Shaping a nanobody against ribosome-binding factor A

Our target is ribosome-binding factor A from the Patescibacteria group, a member of a protein family that helps the small ribosomal subunit mature. The site combines one face of a helix with a neighboring loop and strands.

The target sequence is: MSSARDERAVSILLEQAGRYIAREAGRDTLITPTRVVVSKDRKDATIYVSVYPDAQEGHALAFLMRHKDLFRNELKKTTRLARLPYIRFELDRGERNRQHLEELTRELEATSESTEESA

The starting nanobody is: EVQLVESGGGLVQPGGSLTLSCAASGSIRLILLSAWYRQAPGKKRELVAGIGLNGVTIYMDSVKGRFTISRDNAKNSVYLQMNSLRAEDTAVYYCAALVVTTGSGASYYWGQGTLVTVSS

Here is the predicted structure of the unmutated complex.
Amino acid sequence: MSSARDERAVSILLEQAGRYIAREAGRDTLITPTRVVVSKDRKDATIYVSVYPDAQEGHALAFLMRHKDLFRNELKKTTRLARLPYIRFELDRGERNRQHLEELTRELEATSESTEESA
Amino acid sequence: EVQLVESGGGLVQPGGSLTLSCAASGSIRLILLSAWYRQAPGKKRELVAGIGLNGVTIYMDSVKGRFTISRDNAKNSVYLQMNSLRAEDTAVYYCAALVVTTGSGASYYWGQGTLVTVSS
């Protein structure tokens, strides 16, 4: 599951993805990295993004797929991660697989009472 | 740790204006997204406006043209200018931010909320 090393990698990946997207993506679409899941062997990482407007999801994914290797190369220059995972991007579909939440997100009420997670 | 503090709520007549402010403080590596939500009595919390790191904004349909979200990255602050207020805008307004902190992934942080009452 998660470890202190994985938590640091997640934080670095989220920050660097946010900065990369802010620099490289067009200004007509809001693309926000929201969470990262690192594989058990740490070879792969999936960066989940939310996209607004949702009609632009296809363009956003196409942009991210075009840029994943460039982004990974940027990570080599900007981070000290011991092993740099291969990067995938996926849409964050309103987080239906969150089974428990951190204290802050519990205050959202929507996530702890999320009947939408079952959809 | 990260704290969000809202200010600017109050009682206002229909047609009036208010500016809400939200200041973030603490161990902030990067704020990925800032937003205002609101919750009226008996209703679900709803997204009012959001602003991303690159300045892209989103608004719910009922506030477009009346509300403006903006951010000041140097102050880690986000603002909601509310004009042409209506009775249906009465709600508790919450500041929220998706924040990357040192040594952790991203988490949502919320303020305690500020009440806006538009009396008819």

Residues are numbered sequentially along each chain, with no antibody numbering scheme. Every structure and outcome here is a prediction, with no measured affinity behind it.

At the start, the binder's CDR1 lays Arg29 and Leu30 against the target helix near Glu15, and Leu32 against target Pro33. CDR2 covers target Ala22 and the region from Arg27 to Leu30, while CDR3 reaches target Ser11 and Thr34. Each variant is made from the best design so far and compared with it.

We begin with p.Leu30Val in CDR1, and predicted binding is stronger. Valine rests against target Glu15 and Arg19, as leucine does, but the pose shifts. Binder Arg29 and Gly105 gain backbone hydrogen bonds to target Arg19 and Ser11, respectively, and binder Leu33 meets target Leu30. A side chain that branches close to the backbone may seat the loop better. We carry Val30 forward.

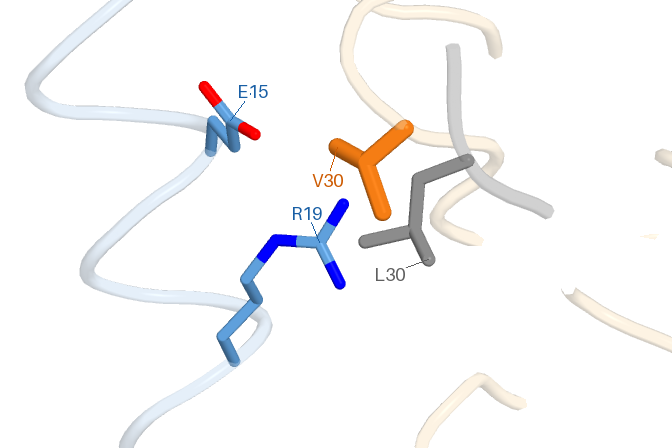
Here is p.Leu30Val beside target Glu15 and Arg19, with the old side chain gray, the new one orange and target residues blue. The close-ups each come from a single predicted structure, whose polar contacts are dashed; the text goes by what most predictions agree on, which may be fewer bonds.

Nearby, p.Leu32Ile is strongly disfavored by the calculation. Isoleucine keeps leucine's contact with target Pro33 and adds Thr32, while binder Leu53 comes away from target Arg19. Moving the branch point may disturb a close fit, although these contacts hardly explain so large a penalty.

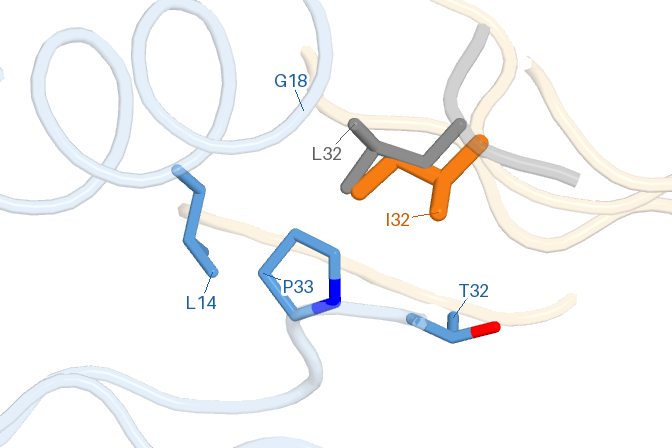
The mutation p.Leu32Ile is shown among target Leu14, Gly18, Thr32 and Pro33.

Combining p.Arg29Gly with p.Ile58Gly is predicted to be highly deleterious. Binder Arg29 normally lies against target Ser11 and Glu15, forming a salt bridge with the latter, and Ile58 in CDR2 leans on target Tyr52. With the glycines, the binder cannot be placed reliably. Lost packing and a looser backbone are plausible causes, but we cannot divide the blame.

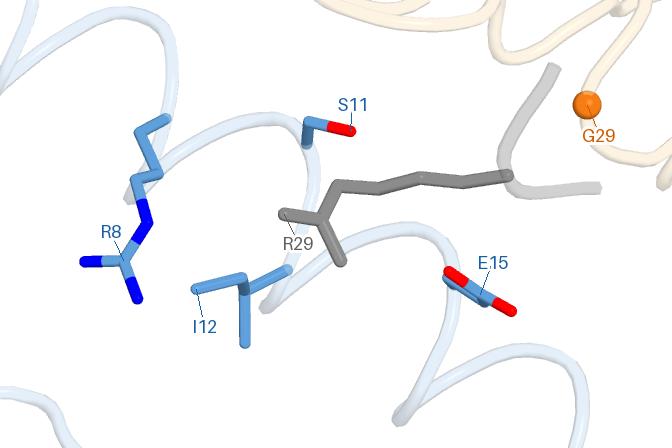
This view shows p.Arg29Gly with target Arg8, Ser11, Ile12 and Glu15.

In CDR2, p.Leu53Ser makes predicted binding much weaker. Leucine covers Gly18, Arg19 and Ala22 on the target helix, whereas serine only grazes Gly18. The binder shifts, and its Val30 loses target Arg19. Glycine and alanine leave a shallow hollow on a helix, which probably needs a sizable nonpolar side chain to fill it.

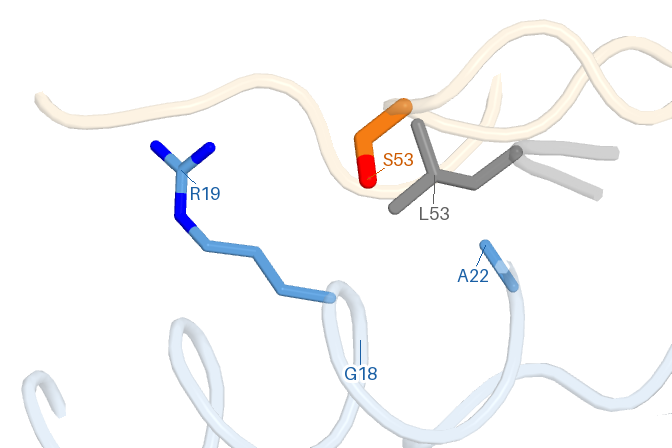
Target Gly18, Arg19 and Ala22 appear around p.Leu53Ser.

Next, p.Val30Leu together with p.Ser104Tyr is predicted to be harmful. Leucine still meets target Glu15 and Arg19, but the pose moves and binder Arg29 loses its backbone hydrogen bond to Arg19. In CDR3, the backbone hydrogen bond from Ser104 to target Ser11 gives way to a tyrosine that merely brushes Glu7 and Ser11. Restoring leucine undoes an earlier gain, so the tyrosine's own cost is uncertain.

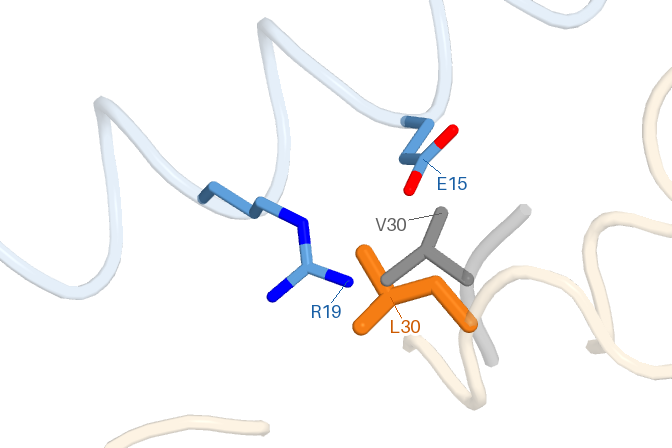
We see p.Val30Leu next to target Glu15 and Arg19.

The calculation heavily disfavors p.Arg29Tyr. Arginine offers packing along the target helix and a salt bridge to Glu15; with tyrosine, no dependable arrangement of the complex emerges. A broad, rigid ring may fit poorly where a flexible chain lies, though we have no new contacts to check that against.

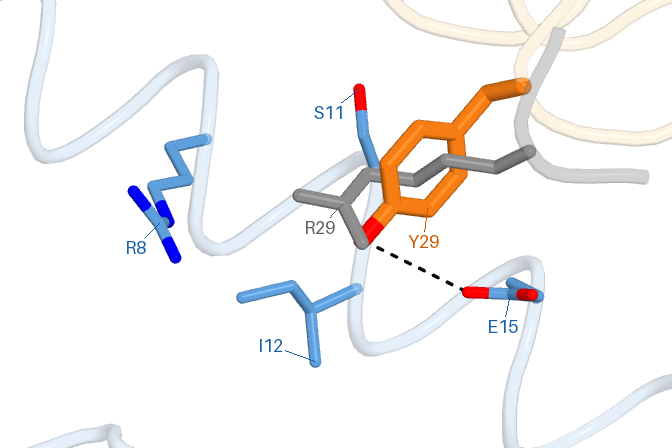
The mutation p.Arg29Tyr is drawn with target Arg8, Ser11, Ile12 and Glu15.

With p.Arg29Ser and p.Val30Leu, predicted binding is weaker. Serine has no salt bridge and scarcely reaches target Glu15 and Arg19, although the leucine still lies against both. Binder Leu53 also loses target Arg19, and binder Gly105 loses its backbone hydrogen bond to target Ser11. The hold on the helix seems to loosen, and either mutation could contribute.

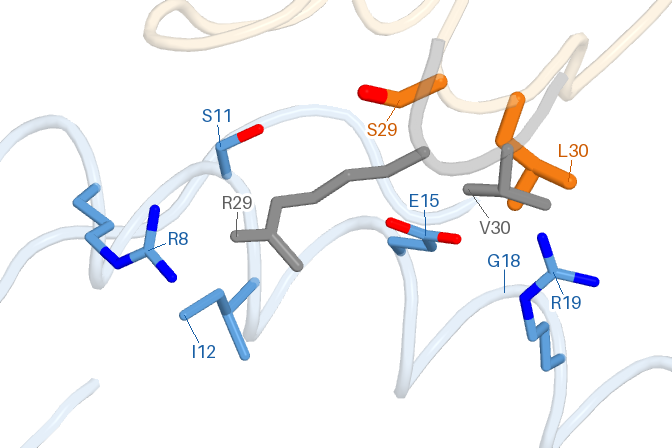
Both p.Arg29Ser and p.Val30Leu appear with target residues including Ser11, Glu15 and Arg19.

Turning to CDR3, p.Leu98Ile is predicted to be deleterious. Leucine sits against target Thr34, while isoleucine gives that up for a faint touch on Thr32. The side chains are equal in size and similarly hydrophobic, so it is probably leucine's shape that lets it reach this strand.

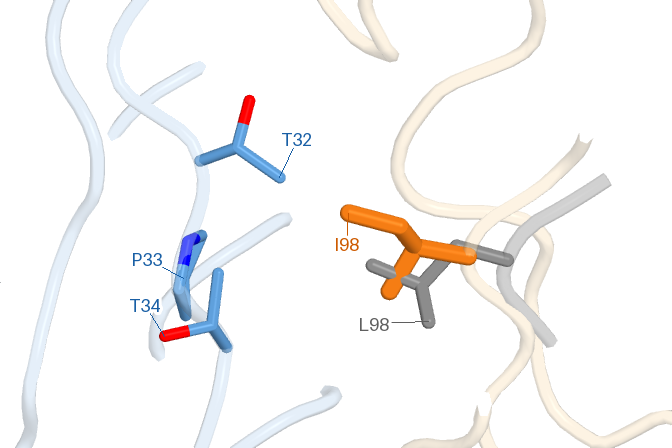
Here p.Leu98Ile is seen beside target Thr32, Pro33 and Thr34.

On its own, p.Arg29Ser is disfavored by the calculation. Serine retains contact with target Glu15 and the backbone hydrogen bond to Arg19. Gone are the salt bridge, the packing against target Ser11, and binder Gly105's backbone hydrogen bond to that residue. Serine therefore carries a cost even with Val30 in place, perhaps through lost charge, shorter reach or both.

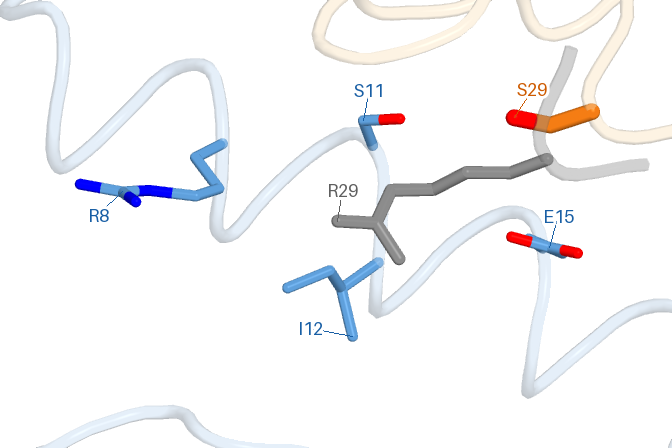
Target Arg8, Ser11, Ile12 and Glu15 frame p.Arg29Ser.

Now take p.Val30Ile, which is predicted to be beneficial. Isoleucine keeps the same target partners, Glu15 and Arg19, and the pose adjusts. Binder Arg29 and Gly105 lose the backbone hydrogen bonds they gained with valine, so those bonds appear dispensable. Isoleucine preserves valine's early branch and adds a carbon, which may better cover the hydrocarbon stems of the charged target residues. The best design so far now carries Ile30.

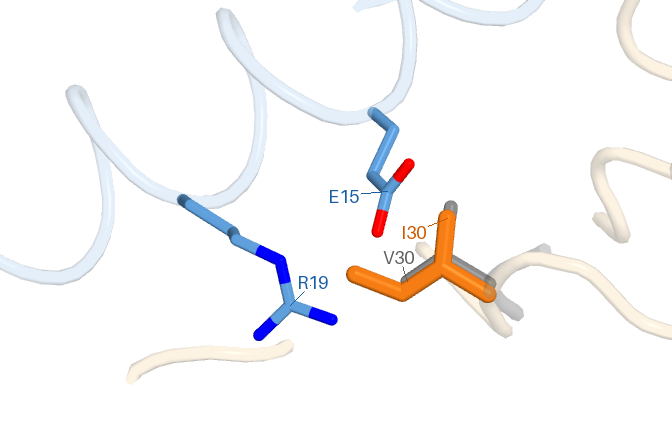
This close-up shows p.Val30Ile with target Glu15 and Arg19.

On that background, p.Arg29Leu is predicted to be neutral. Leucine lies against target Ser11 and Glu15 as arginine does, without the salt bridge, and a shift in pose gives binder Gly103 a backbone hydrogen bond to Ser11. This suggests that positive charge is optional here when packing is preserved. With no clear gain, Arg29 stays.

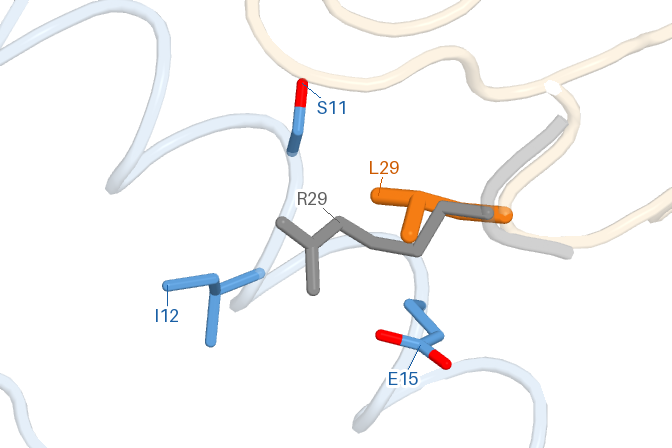
The mutation p.Arg29Leu appears beside target Ser11, Ile12 and Glu15.

Pairing p.Gly52Leu with p.Gly55Tyr in CDR2 weakens predicted binding. Leucine turns a marginal contact with target Leu30 into proper packing, but the pose moves and binder Leu33 loses that same partner. Binder Gly55 skims target Arg27, whereas the tyrosine finds no lasting partner. The added bulk seems only to trade contacts, and the loop may also need a glycine's backbone freedom.

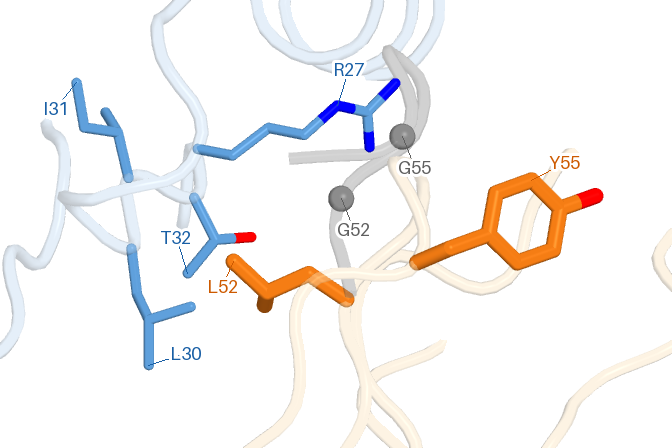
Here are p.Gly52Leu and p.Gly55Tyr with target Arg27, Leu30, Ile31 and Thr32.

The combination of p.Arg29Leu and p.Ser107Asn is predicted to be harmless, though no improvement. Leucine again keeps the packing against target Ser11 and Glu15 and gives up the salt bridge. Position 107 in CDR3 has no persistent contact with the target as either serine or asparagine, which fits the lack of effect. Neither mutation is kept.

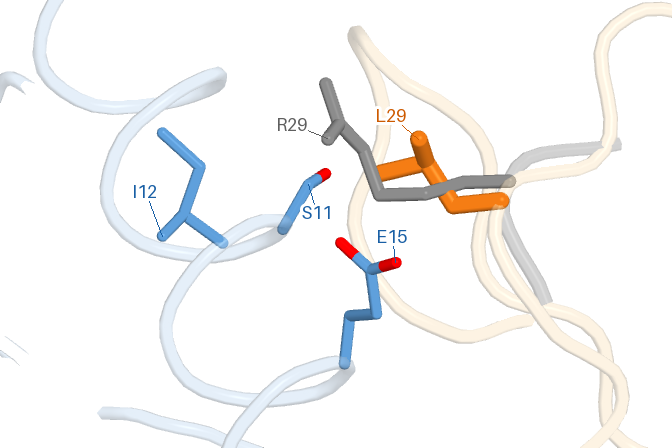
Target Ser11, Ile12 and Glu15 are drawn around p.Arg29Leu.

With p.Ile30Glu, predicted binding is weaker. Glutamate forms a salt bridge with target Arg19, but isoleucine's packing against Glu15 and Arg19 disappears and the binder adopts a different pose. The charge pair apparently cannot replace the nonpolar contact, and nearby target Glu15 may make an acid less welcome.

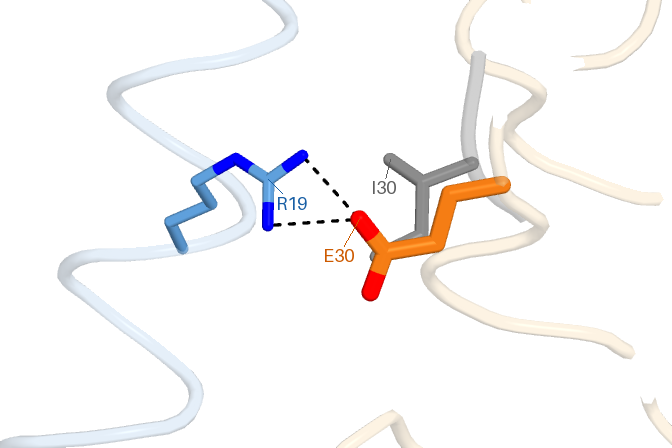
We see p.Ile30Glu near target Arg19, with the old binder laid onto the new pose.

The mutation p.Leu32Val is predicted to be very harmful. Valine contacts target Thr32 in place of Pro33. In the shifted pose, binder Asn54 gains hydrogen bonds to the target backbone at Gly26 and Thr29, but binder Arg29 approaches the like charge of target Arg8. Since isoleucine also fares badly here, branching next to the backbone looks like the shared problem.

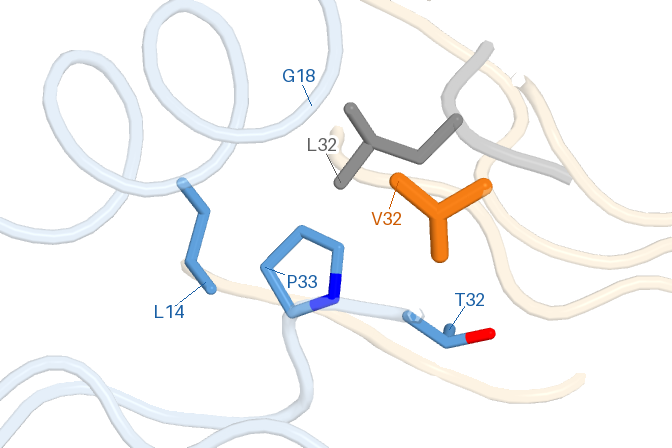
This view places p.Leu32Val among target Leu14, Gly18, Thr32 and Pro33.

In CDR3, p.Tyr108Asp is disfavored by the calculation. Tyrosine has no stable target partner, while aspartate touches target His100 and hydrogen bonds to its backbone. As the pose shifts, binder Leu47 and Ile58 reach target Leu108, and binder Asn54 bonds to the backbone of target Thr29. However, the aspartate also sits near target Glu102. That repulsion, or the cost of taking water away from a charge, may outweigh the added contacts.

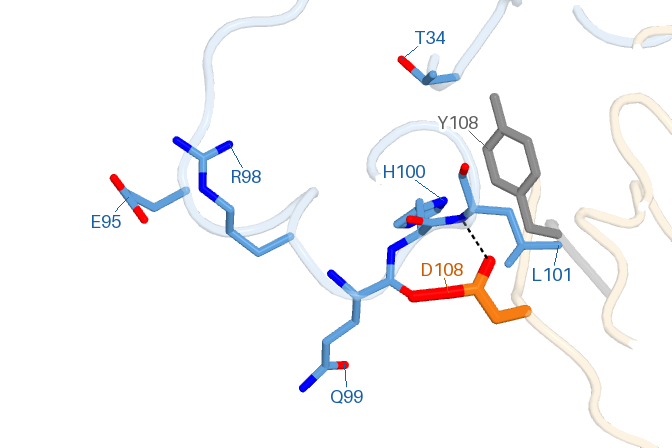
The mutation p.Tyr108Asp is shown with target residues including Thr34, Gln99 and His100.

Predicted binding is far weaker with p.Arg29Pro. Where arginine lies along target Ser11 and pairs with Glu15, proline leaves the calculation without a trustworthy placement for the binder. Proline restricts the backbone and lacks an amide hydrogen, so it may distort CDR1.

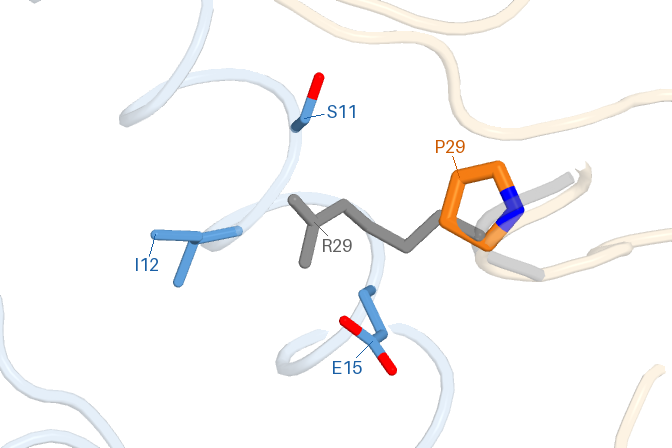
Here p.Arg29Pro is laid onto the earlier design's pose, beside target Ser11, Ile12 and Glu15.

Together, p.Arg29Asn and p.Leu33Tyr are predicted to be helpful. Asparagine gives up the salt bridge and makes only glancing contact with target Glu15 and Arg19. Tyrosine rests on target Leu30, as leucine does, while the pose shifts and binder Val100 loses target Leu14. The aromatic ring may cover that Leu30 more fully, but the contacts do not explain the gain, and neither mutation is tested alone. Both are kept.

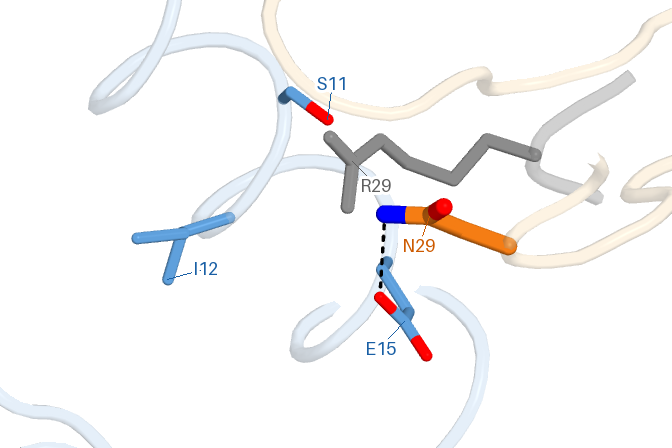
Target Ser11, Ile12 and Glu15 are shown with p.Arg29Asn.

The pair p.Ile30Asp and p.Tyr108Gln is strongly disfavored by the calculation. Aspartate contacts target Arg19 and forms a salt bridge with it, but loses isoleucine's packing against Glu15, and the binder takes a different pose. Binder position 108 exchanges a light touch on target Gln99 for equally light ones on Pro33 and Thr34. The earlier glutamate result points toward the acid as a cause, although glutamine may contribute.

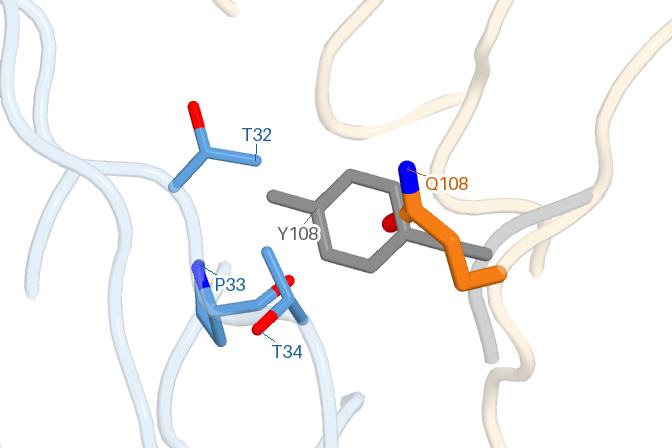
We see p.Tyr108Gln near target Thr32, Pro33 and Thr34, with the old binder laid onto the new pose.

The best design overall thus carries p.Arg29Asn, p.Leu30Ile and p.Leu33Tyr relative to the start. Its predicted binding is much stronger than the starting nanobody's, and its interface is modelled with confidence.

Its sequence is: EVQLVESGGGLVQPGGSLTLSCAASGSINIILYSAWYRQAPGKKRELVAGIGLNGVTIYMDSVKGRFTISRDNAKNSVYLQMNSLRAEDTAVYYCAALVVTTGSGASYYWGQGTLVTVSS

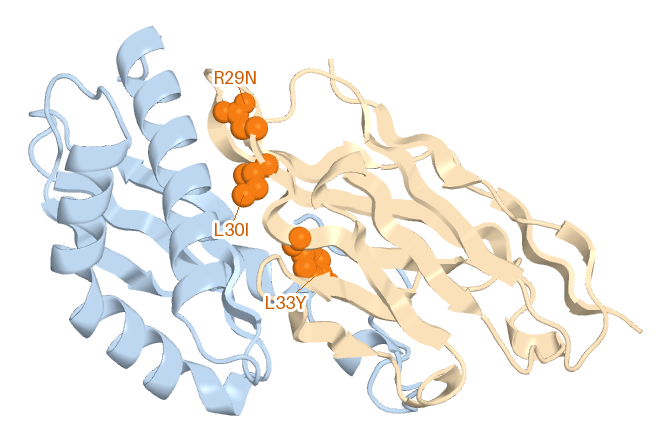
The whole final complex shows the target in pale blue and the binder in pale orange, with side chains that differ from the start as orange spheres.

So what does this target want from a binder? The predictions favor nonpolar side chains of quite particular shapes. At binder position 30, against target Glu15 and Arg19, they prefer isoleucine, then valine, then leucine. They favor leucine at 53, over target Gly18, Arg19 and Ala22, and again at 98, against target Thr34. Leucine is also preferred at 32, although it is not among the final design's main contacts.

Around these, binder Tyr33, Val56 and Ile58 gather on target Leu30, and binder Asn54 meets target Ala22. In CDR3, Val100 rests against target Ser11, while Thr101 and Ser104 hold it through backbone hydrogen bonds. None of these is varied alone, so their preferences are less certain. Binder position 29 can do without its salt bridge, accepting leucine or, in company with Tyr33, asparagine.

The predictions argue against serine, tyrosine or proline at binder position 29, acids at 30, isoleucine or valine at 32, serine at 53, isoleucine at 98 and aspartate at 108. They also disfavor glycines at 29 and 58 together, and bulky replacements for Gly52 and Gly55 together. Even on this charged helix, they favor well-fitted nonpolar packing over a salt bridge gained at its expense.